# Shaping a minibinder against a HicB-like antitoxin

Our target was a HicB-like antitoxin domain-containing protein from Bacillota, possibly just one domain of it. The site spanned strands, their neighbouring loops and helices, with hydrophobic and charged side chains close together.

The target sequence: MDKNLVTYGAIFTKEDDDRFSIEIPDVDGAFTCADSITEGVNNCQEVIGVCLYNKEEYPVASEINPKSLNDNQFLIYINVYLPYQFSKTKEVYKNKMLTVPVWLEALGKEKNINFSRVLQEALKKELKIK

Our starting minibinder, 67 residues long: SFYLKISKDMSVIELKKAIHEIYKEEGQEKLIEVLEEVIKDEGGVNEKQKNFLETLLRFLKRKEKRN

Predicted complex (target, then binder):
């Protein structure tokens, strides 16, 4: 059995606001949500990677009966190349304590700026990283 | 604290990792409590994070009710 490639069924439930909640019954703790099916599939691949990371054995994939689904649900089988997803899960982030002028922090908070994302983008630019 | 890491500075993958770690360590009931607290904390998360967390919270509450 190829341990690098797994497939699990994901149950998408369409919510009243046209978003999706998603669970993967065979993988304990594997749930997510998305604004679109494409985003949902990507999120499923990521959460499967997170849930299986460092596990010695993977859960057995079951065949989900489509007739057991409600009218607002559908099934997508998610194929995951685990080495790729594990490399993303390995990523280590550190909290950094930084000082900024009070007026700058206040304006940033007022505009709902993600300071971590801005810092990472600025560092990538200075380092000439894509 | 672990709960302080659910913030508007988090990337999507970081948010998923944090949610999964809370679930693993403390269970679904505690995760629901944390999500409710984070959503109520004004200015703690951005709009996209808030929408994601609210959708997930509704799902978890329905799942808890069925079980």
């Amino acid at each position: 059995m190829d341990k690098n490639l797994v497939t699990y069924g994901a149950i998408f439930t369409k919510e009243d606001d046209d978003r999706f909640s998603i669970e993967i019954p065979d993988v304990d703790g594997a749930f997510t949500c998305a604004d679109s099916i494409t985003e949902g599939v990507n999120n499923c691949q990521e959460v499967i990677g997170v849930c299986l990371y460092n596990k010695e054995e993977y859960p057995v994939a079951s065949e989900i009966n489509p007739k057991s689904l409600n009218d607002n649900q559908f099934l997508i089988y998610i194929n995951v190349y685990l080495p790729y997803q594990f490399s993303k899960t390995k990523e280590v982030y550190k909290n950094k304590m930084l000082t900024v002028p009070v007026w700058l922090e206040a304006l940033g908070k007022e505009k709902n700026i993600n300071f971590s994302r801005v810092l990472q983008e600025a560092l990538k630019k200075e380092l000439k990283i894509k | 604290s672990f709960y302080l890491k659910i913030s508007k500075d988090m990337s999507v993958i970081e948010l998923k990792k944090a949610i999964h770690e809370i679930y693993k360590e403390e269970g679904q009931e505690k995760l629901i409590e944390v999500l409710e607290e984070v959503i109520k904390d004004e200015g703690g998360v951005n709009e996209k994070q808030k929408n994601f967390l609210e959708t997930l919270l509704r799902f978890l509450k329905r799942k808890e009710k069925r079980n």

Helix 1 of the binder ran past the target's Glu46, Val50 and Thr89. Helix 3 crossed the strands, offering arginines to the target's Glu15, Asp17 and Glu23. Helices 1, 2 and 3 all touched the target's Phe31.

Every structure and outcome here came from a predictive model, and none was checked by experiment. A script chose the binder mutations, and each candidate was built on and compared with the incumbent, the best design up to that point.

## Phenylalanine in place of Tyr23, glutamate in place of Leu31, methionine in place of Leu60

This first candidate gave a predicted loss, so we kept the starting design. All three original side chains had touched the target's Phe31, and Tyr23 had also hydrogen-bonded to its Asp28. Removing that hydroxyl or bringing charge near the ring could have hurt, but the model could not place the candidate reliably.

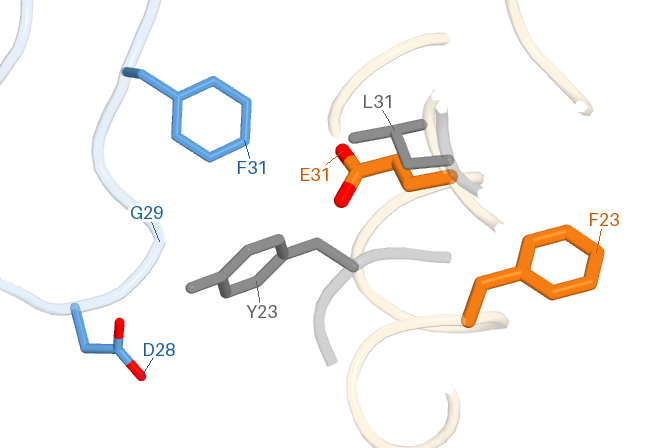
Phenylalanine in place of Tyr23 and glutamate in place of Leu31, laid onto the earlier pose by the target's Asp28, Gly29 and Phe31, with old side chains gray, new ones orange and target residues blue. In every panel, a dashed line is a polar contact in that particular model; the text follows the consensus of the predictions, so the two can differ.

## Serine in place of Glu14, valine in place of Thr55, tyrosine in place of Leu60

Again the prediction was a loss. Glu14 had grazed the target's Tyr93, Thr55 had rested on its Cys33, and Leu60 on its Phe31. Both candidates altering Leu60 had now lacked a trustworthy pose, though neither isolated that mutation.

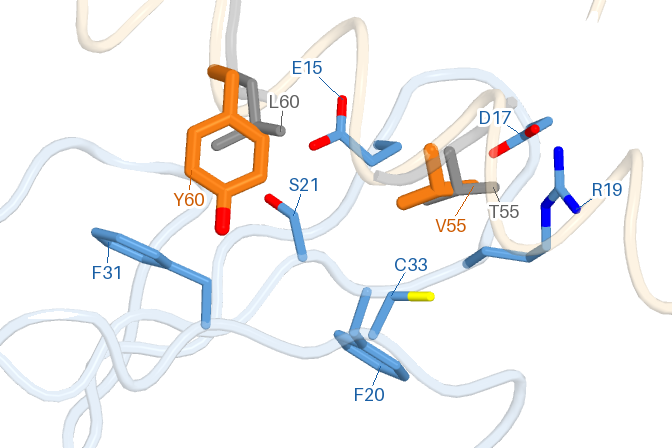
Valine in place of Thr55 and tyrosine in place of Leu60, near the target's Arg19, Phe31 and Cys33.

## Aspartate in place of Glu14

The prediction hardly moved, and the incumbent stayed. The shorter acid gave up a faint contact with the target's Tyr93, and the binder shifted. Apparently that contact had been worth little.

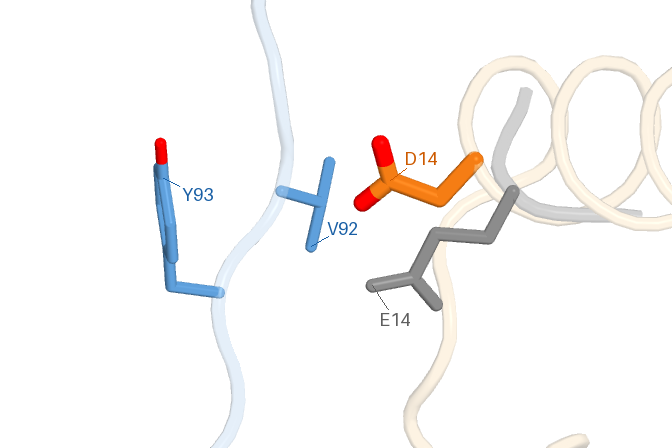
Aspartate in place of Glu14, beside the target's Val92 and Tyr93.

## Histidine in place of Lys17, isoleucine in place of both Asn51 and Phe52

These came out level with the incumbent and were not kept. In a shifted pose, histidine added the target's Val50 and Val92 to lysine's contact with Thr89. Ile51 still touched the target's Arg19 but lost a backbone hydrogen bond to it, while Ile52 stayed against its Cys33. Benefits and costs may have cancelled.

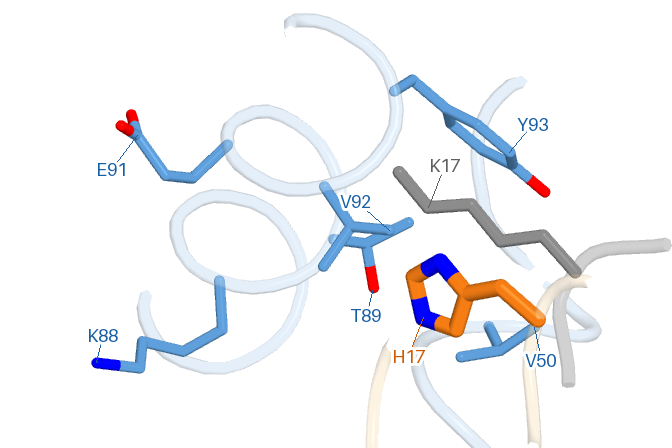
Histidine in place of Lys17, among the target's Val50, Thr89 and Val92.

## Valine in place of Lys17

Here we saw a large predicted gain, and this candidate became the incumbent. Lysine, on helix 1, had leaned on the target's Thr89, whereas valine nestled against its Val50, Val92 and Tyr93. The pose shifted, bringing the binder's Leu4 to the target's Lys96 and Ile13 to its Lys88. A compact hydrophobic side chain probably suited this greasy patch better than a long, charged one.

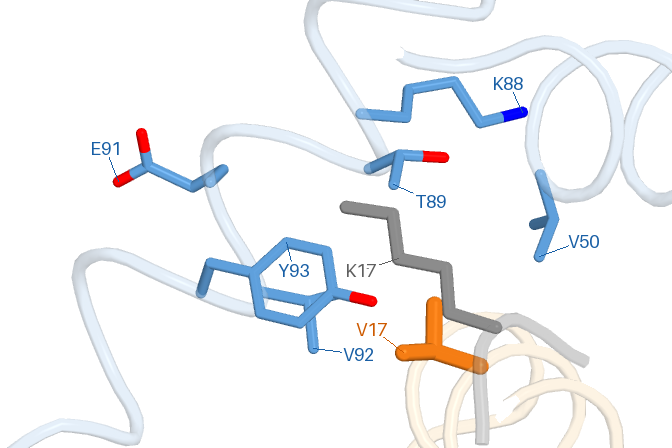
Valine in place of Lys17, among the target's Val50, Thr89, Val92 and Tyr93.

## Valine in place of Ile19

Trimming this helix 1 residue brought a predicted loss, and Ile19 stayed. Either side chain only brushed the target's Phe31, so the direct contacts explained little. Helix 3 contacts did rearrange, hinting that the missing carbon had supported the binder's own packing.

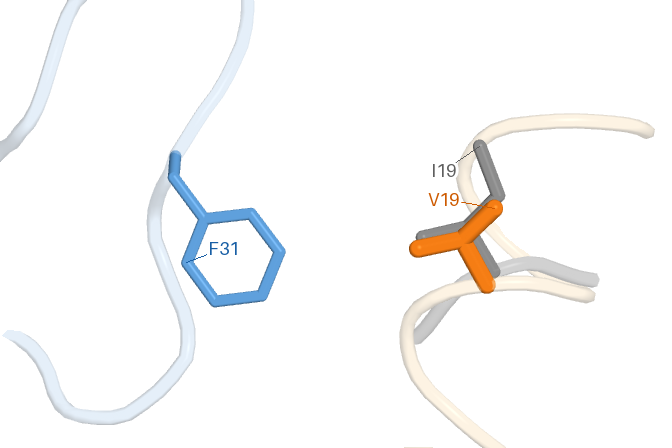
Valine in place of Ile19, near the target's Phe31.

## Tyrosine in place of Phe2, aspartate in place of Lys16

The pair was set aside with a predicted loss. Neither ring at position 2 held a lasting target contact. Lys16, however, had hydrogen-bonded to the target's Asn43 and formed a salt bridge with its Glu46. Aspartate lost both and put acid beside acid, making it the likelier culprit.

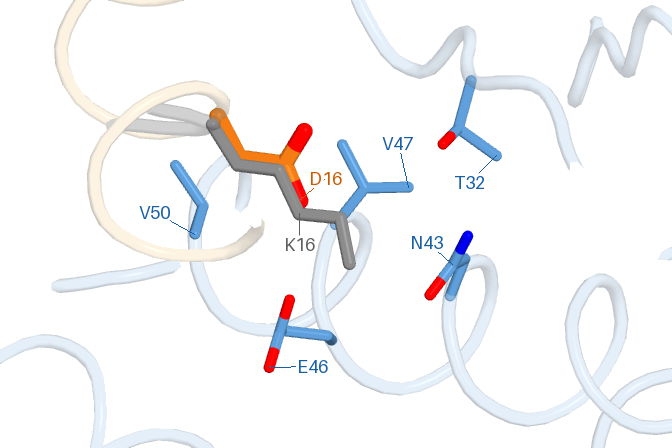
Aspartate in place of Lys16, near the target's Asn43, Glu46 and Val47.

## Methionine in place of Arg58

This made no appreciable predicted difference, so arginine remained. On helix 3, a salt bridge to the target's Asp17 gave way to contact with its Glu15. Exposed salt bridges compete with water, which may explain why this one was dispensable.

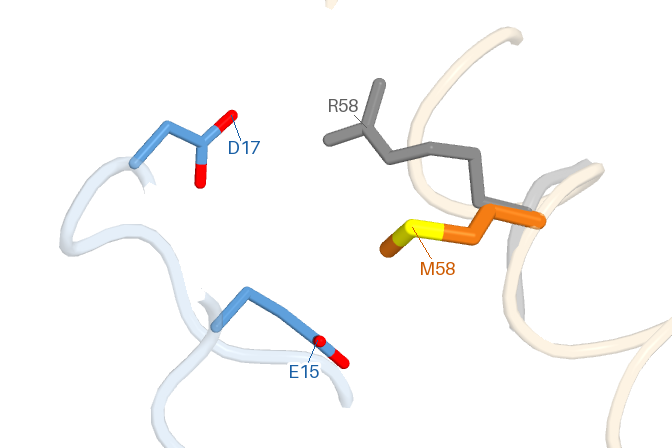
Methionine in place of Arg58, near the target's Glu15 and Asp17.

## Histidine in place of Lys16, leucine in place of Tyr23, valine in place of Leu56

The result was a predicted draw, leaving the incumbent in place. Histidine traded lysine's salt bridge for hydrogen bonds to the target's Thr32 and Glu46, perhaps compensating as aspartate had not. Leu23 and Val56 both still reached the target's Phe31, although position 23 lost its hydrogen bond to Asp28 and position 56 its contact with Thr32.

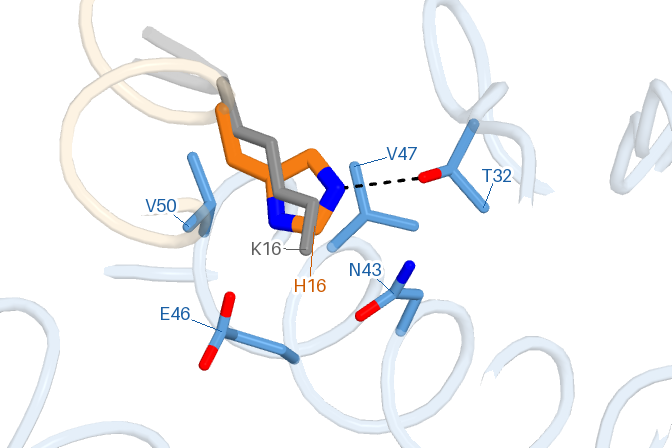
Histidine in place of Lys16, near the target's Thr32, Asn43 and Glu46.

## Leucine in place of Phe52, tyrosine in place of Arg58, isoleucine in place of Phe59

A large predicted loss ruled out this helix 3 combination. Leu52 scarcely reached the target's Cys33, where phenylalanine had sat snugly. Tyr58 exchanged the bridge to the target's Asp17 for a hydrogen bond to its Glu15, and Ile59 kept phenylalanine's partners. Looser packing at 52 was plausible as a cause, but unproven.

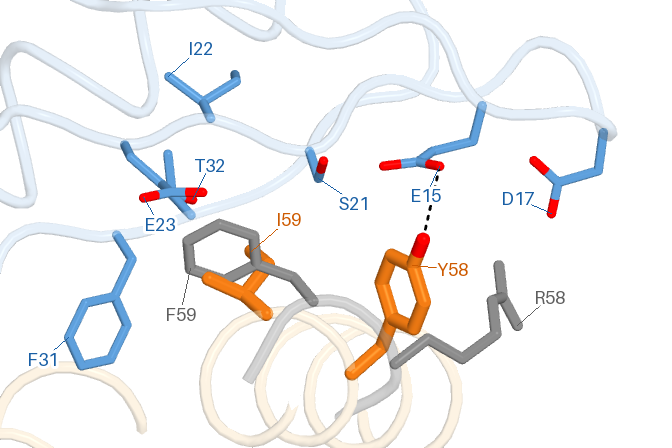
Isoleucine in place of Phe59 and tyrosine in place of Arg58, by the target's Glu15, Asp17, Ser21, Glu23 and Phe31.

## Serine in place of Leu31, histidine in place of Phe52

This candidate also suffered a large predicted loss and was dropped. Serine, on helix 2, no longer reached the target's Phe31, while histidine stayed against its Cys33. Both mutations made hydrophobic positions more polar, which may have weakened the interface or the binder's core.

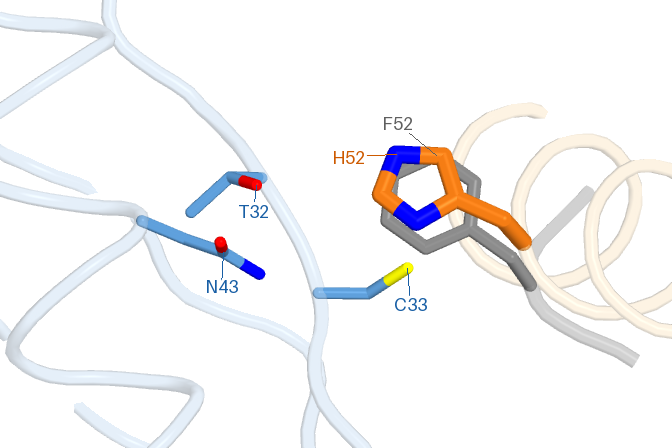
Histidine in place of Phe52, near the target's Thr32, Cys33 and Asn43.

## Alanine in place of Ile13, tyrosine in place of His20

Together these produced a predicted loss, and neither was kept here. Ile13 had touched the target's Glu46, Lys88 and Val92, but alanine merely grazed Val92. Tyrosine retained histidine's contacts with the target's Val50 and Cys51, adding Gly29 and a hydrogen bond to Lys55. The space left at 13 may have outweighed those additions.

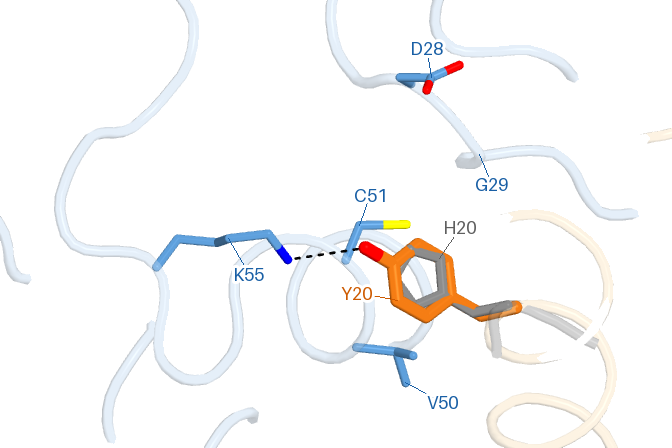
Tyrosine in place of His20, among the target's Gly29, Val50, Cys51 and Lys55.

## Aspartate in place of Thr55, leucine in place of Phe59

The model returned a predicted gain, giving us a new incumbent. Like threonine, Asp55 touched the target's Cys33, but it also formed a salt bridge with Arg19, despite the target's nearby Asp17 and Asp35. Leu59 preserved phenylalanine's contacts with the target's Ser21, Glu23 and Phe31. The new charge pair was a plausible explanation, though neither mutation was tested alone.

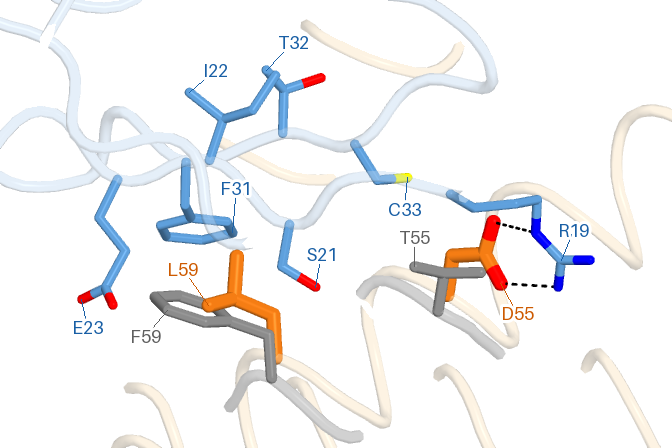
Leucine in place of Phe59 and aspartate in place of Thr55, by the target's Arg19, Ser21, Glu23, Phe31 and Cys33.

## Valine in place of Leu4, leucine in place of Glu14

We discarded these after a large predicted loss. In the binder's N-terminal loop, valine lost leucine's contact with the target's Lys96. Glu14 had by now settled against the target's Val92, which its replacement only skimmed as the pose shifted. Adding hydrophobicity had not secured a closer fit.

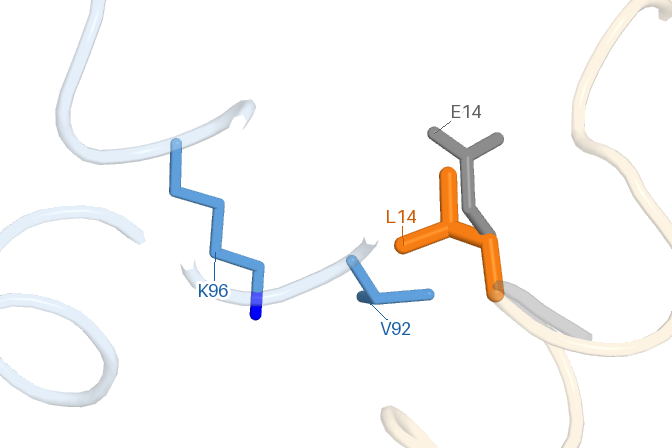
Leucine in place of Glu14, near the target's Val92 and Lys96, with the old binder laid onto the new pose.

## Isoleucine in place of both Leu4 and Leu31

Conservative as they looked, these mutations caused a large predicted loss, and both leucines stayed. Ile4 lost hold of the target's Lys96, and Ile31 drew back from its Phe31. Isoleucine branches closer to the backbone than leucine, so shape probably mattered at one or both positions.

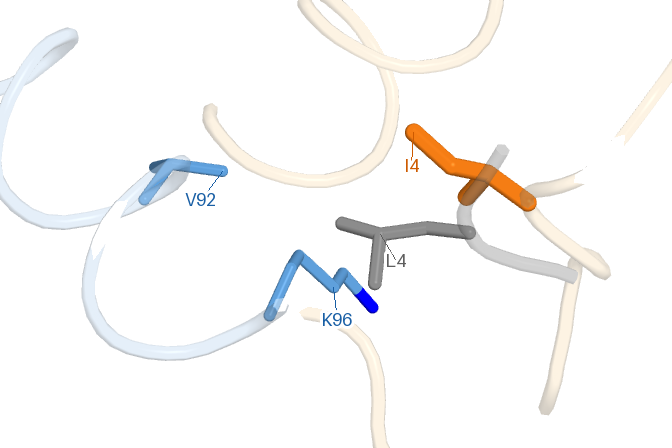
Isoleucine in place of Leu4, near the target's Val92 and Lys96.

## Tyrosine in place of Lys24, valine in place of Leu56

The incumbent survived, as this pair showed a large predicted loss. Tyrosine removed a helix 1 salt bridge to the target's Asp28. Valine lost leucine's contacts with the target's Thr32 and Cys33 and only just met Phe31. Val56 had been tolerated earlier, so any cost from it seemed to depend on its neighbours.

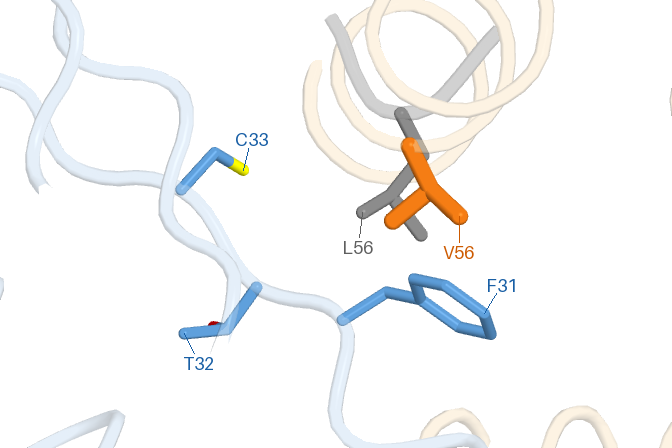
Valine in place of Leu56, near the target's Phe31, Thr32 and Cys33.

## Glutamate in place of Lys24

Reversing the charge left the prediction essentially unchanged, and lysine stayed. Glutamate lost the bridge to the target's Asp28 and faced it with like charge, but no longer set a positive charge beside its Lys55. These effects may have balanced. Losing that bridge alone was therefore unlikely to explain the previous result.

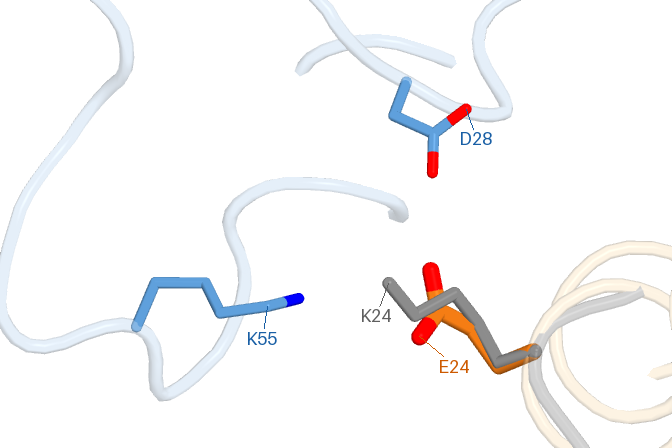
Glutamate in place of Lys24, near the target's Asp28 and Lys55.

## Methionine in place of Val12, leucine in place of Ile13, tyrosine in place of His20

This helix 1 trio earned a predicted gain and became the incumbent. Met12 lost valine's faint touch on the target's Glu46. Tyr20 again added the target's Gly29 and a hydrogen bond to its Lys55, while Leu13, unlike alanine, preserved the contacts with its Glu46, Lys88 and Val92. Tyrosine may have helped once position 13 stayed filled, but the credit could not be divided.

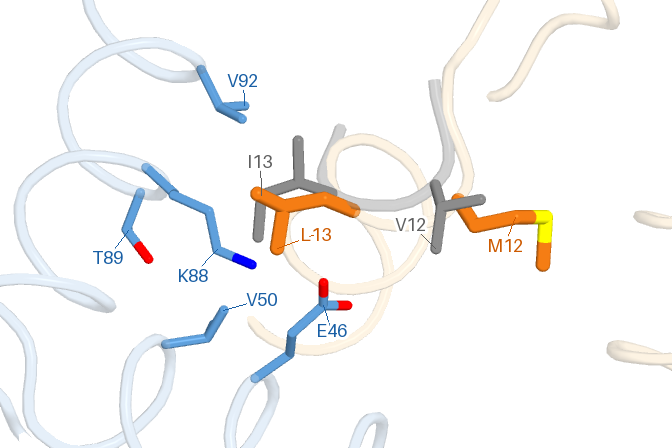
Leucine in place of Ile13 and methionine in place of Val12, by the target's Glu46, Lys88 and Val92.

## What this target wanted

That candidate was our overall best, with a confidently modelled interface and a large predicted gain over the start. It carried Met12, Leu13, Val17, Tyr20, Asp55 and Leu59.

Its sequence: SFYLKISKDMSMLELKVAIYEIYKEEGQEKLIEVLEEVIKDEGGVNEKQKNFLEDLLRLLKRKEKRN

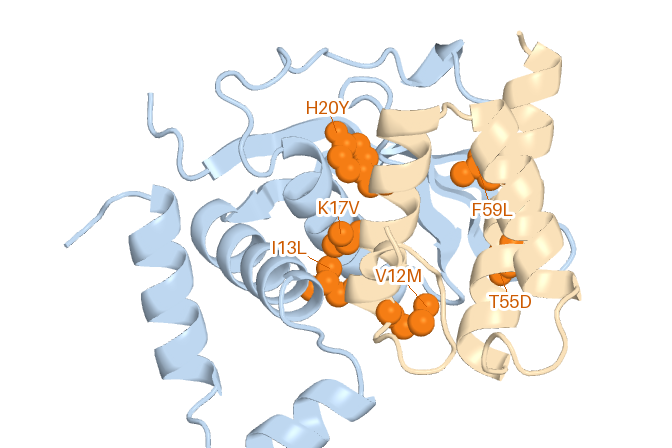
The final complex, with the target pale blue, the binder pale orange and side chains that differ from the start as orange spheres.

Most clearly, the predictions favored a compact hydrophobic residue at binder position 17, against the target's Val50, Val92 and Tyr93. Combined mutations also pointed to a substantial aliphatic side chain at 13, tyrosine at 20 reaching the target's Lys55, and lysine or perhaps histidine at 16 facing its Glu46.

Across the strands, the predictions favored hydrophobic cover for the target's Phe31, Thr32 and Cys33, supplied by the binder's Tyr23, Leu31, Phe52, Leu56 and Leu60. They also favored Asp55 opposite the target's Arg19, together with Leu59. The binder's salt bridges from positions 24 and 58 looked negotiable.

The modelled results argued against shortening the binder's Ile19. More tentatively, they discouraged alanine at 13, an acid at 16, polar residues at 31, and replacing Leu4 or Leu60.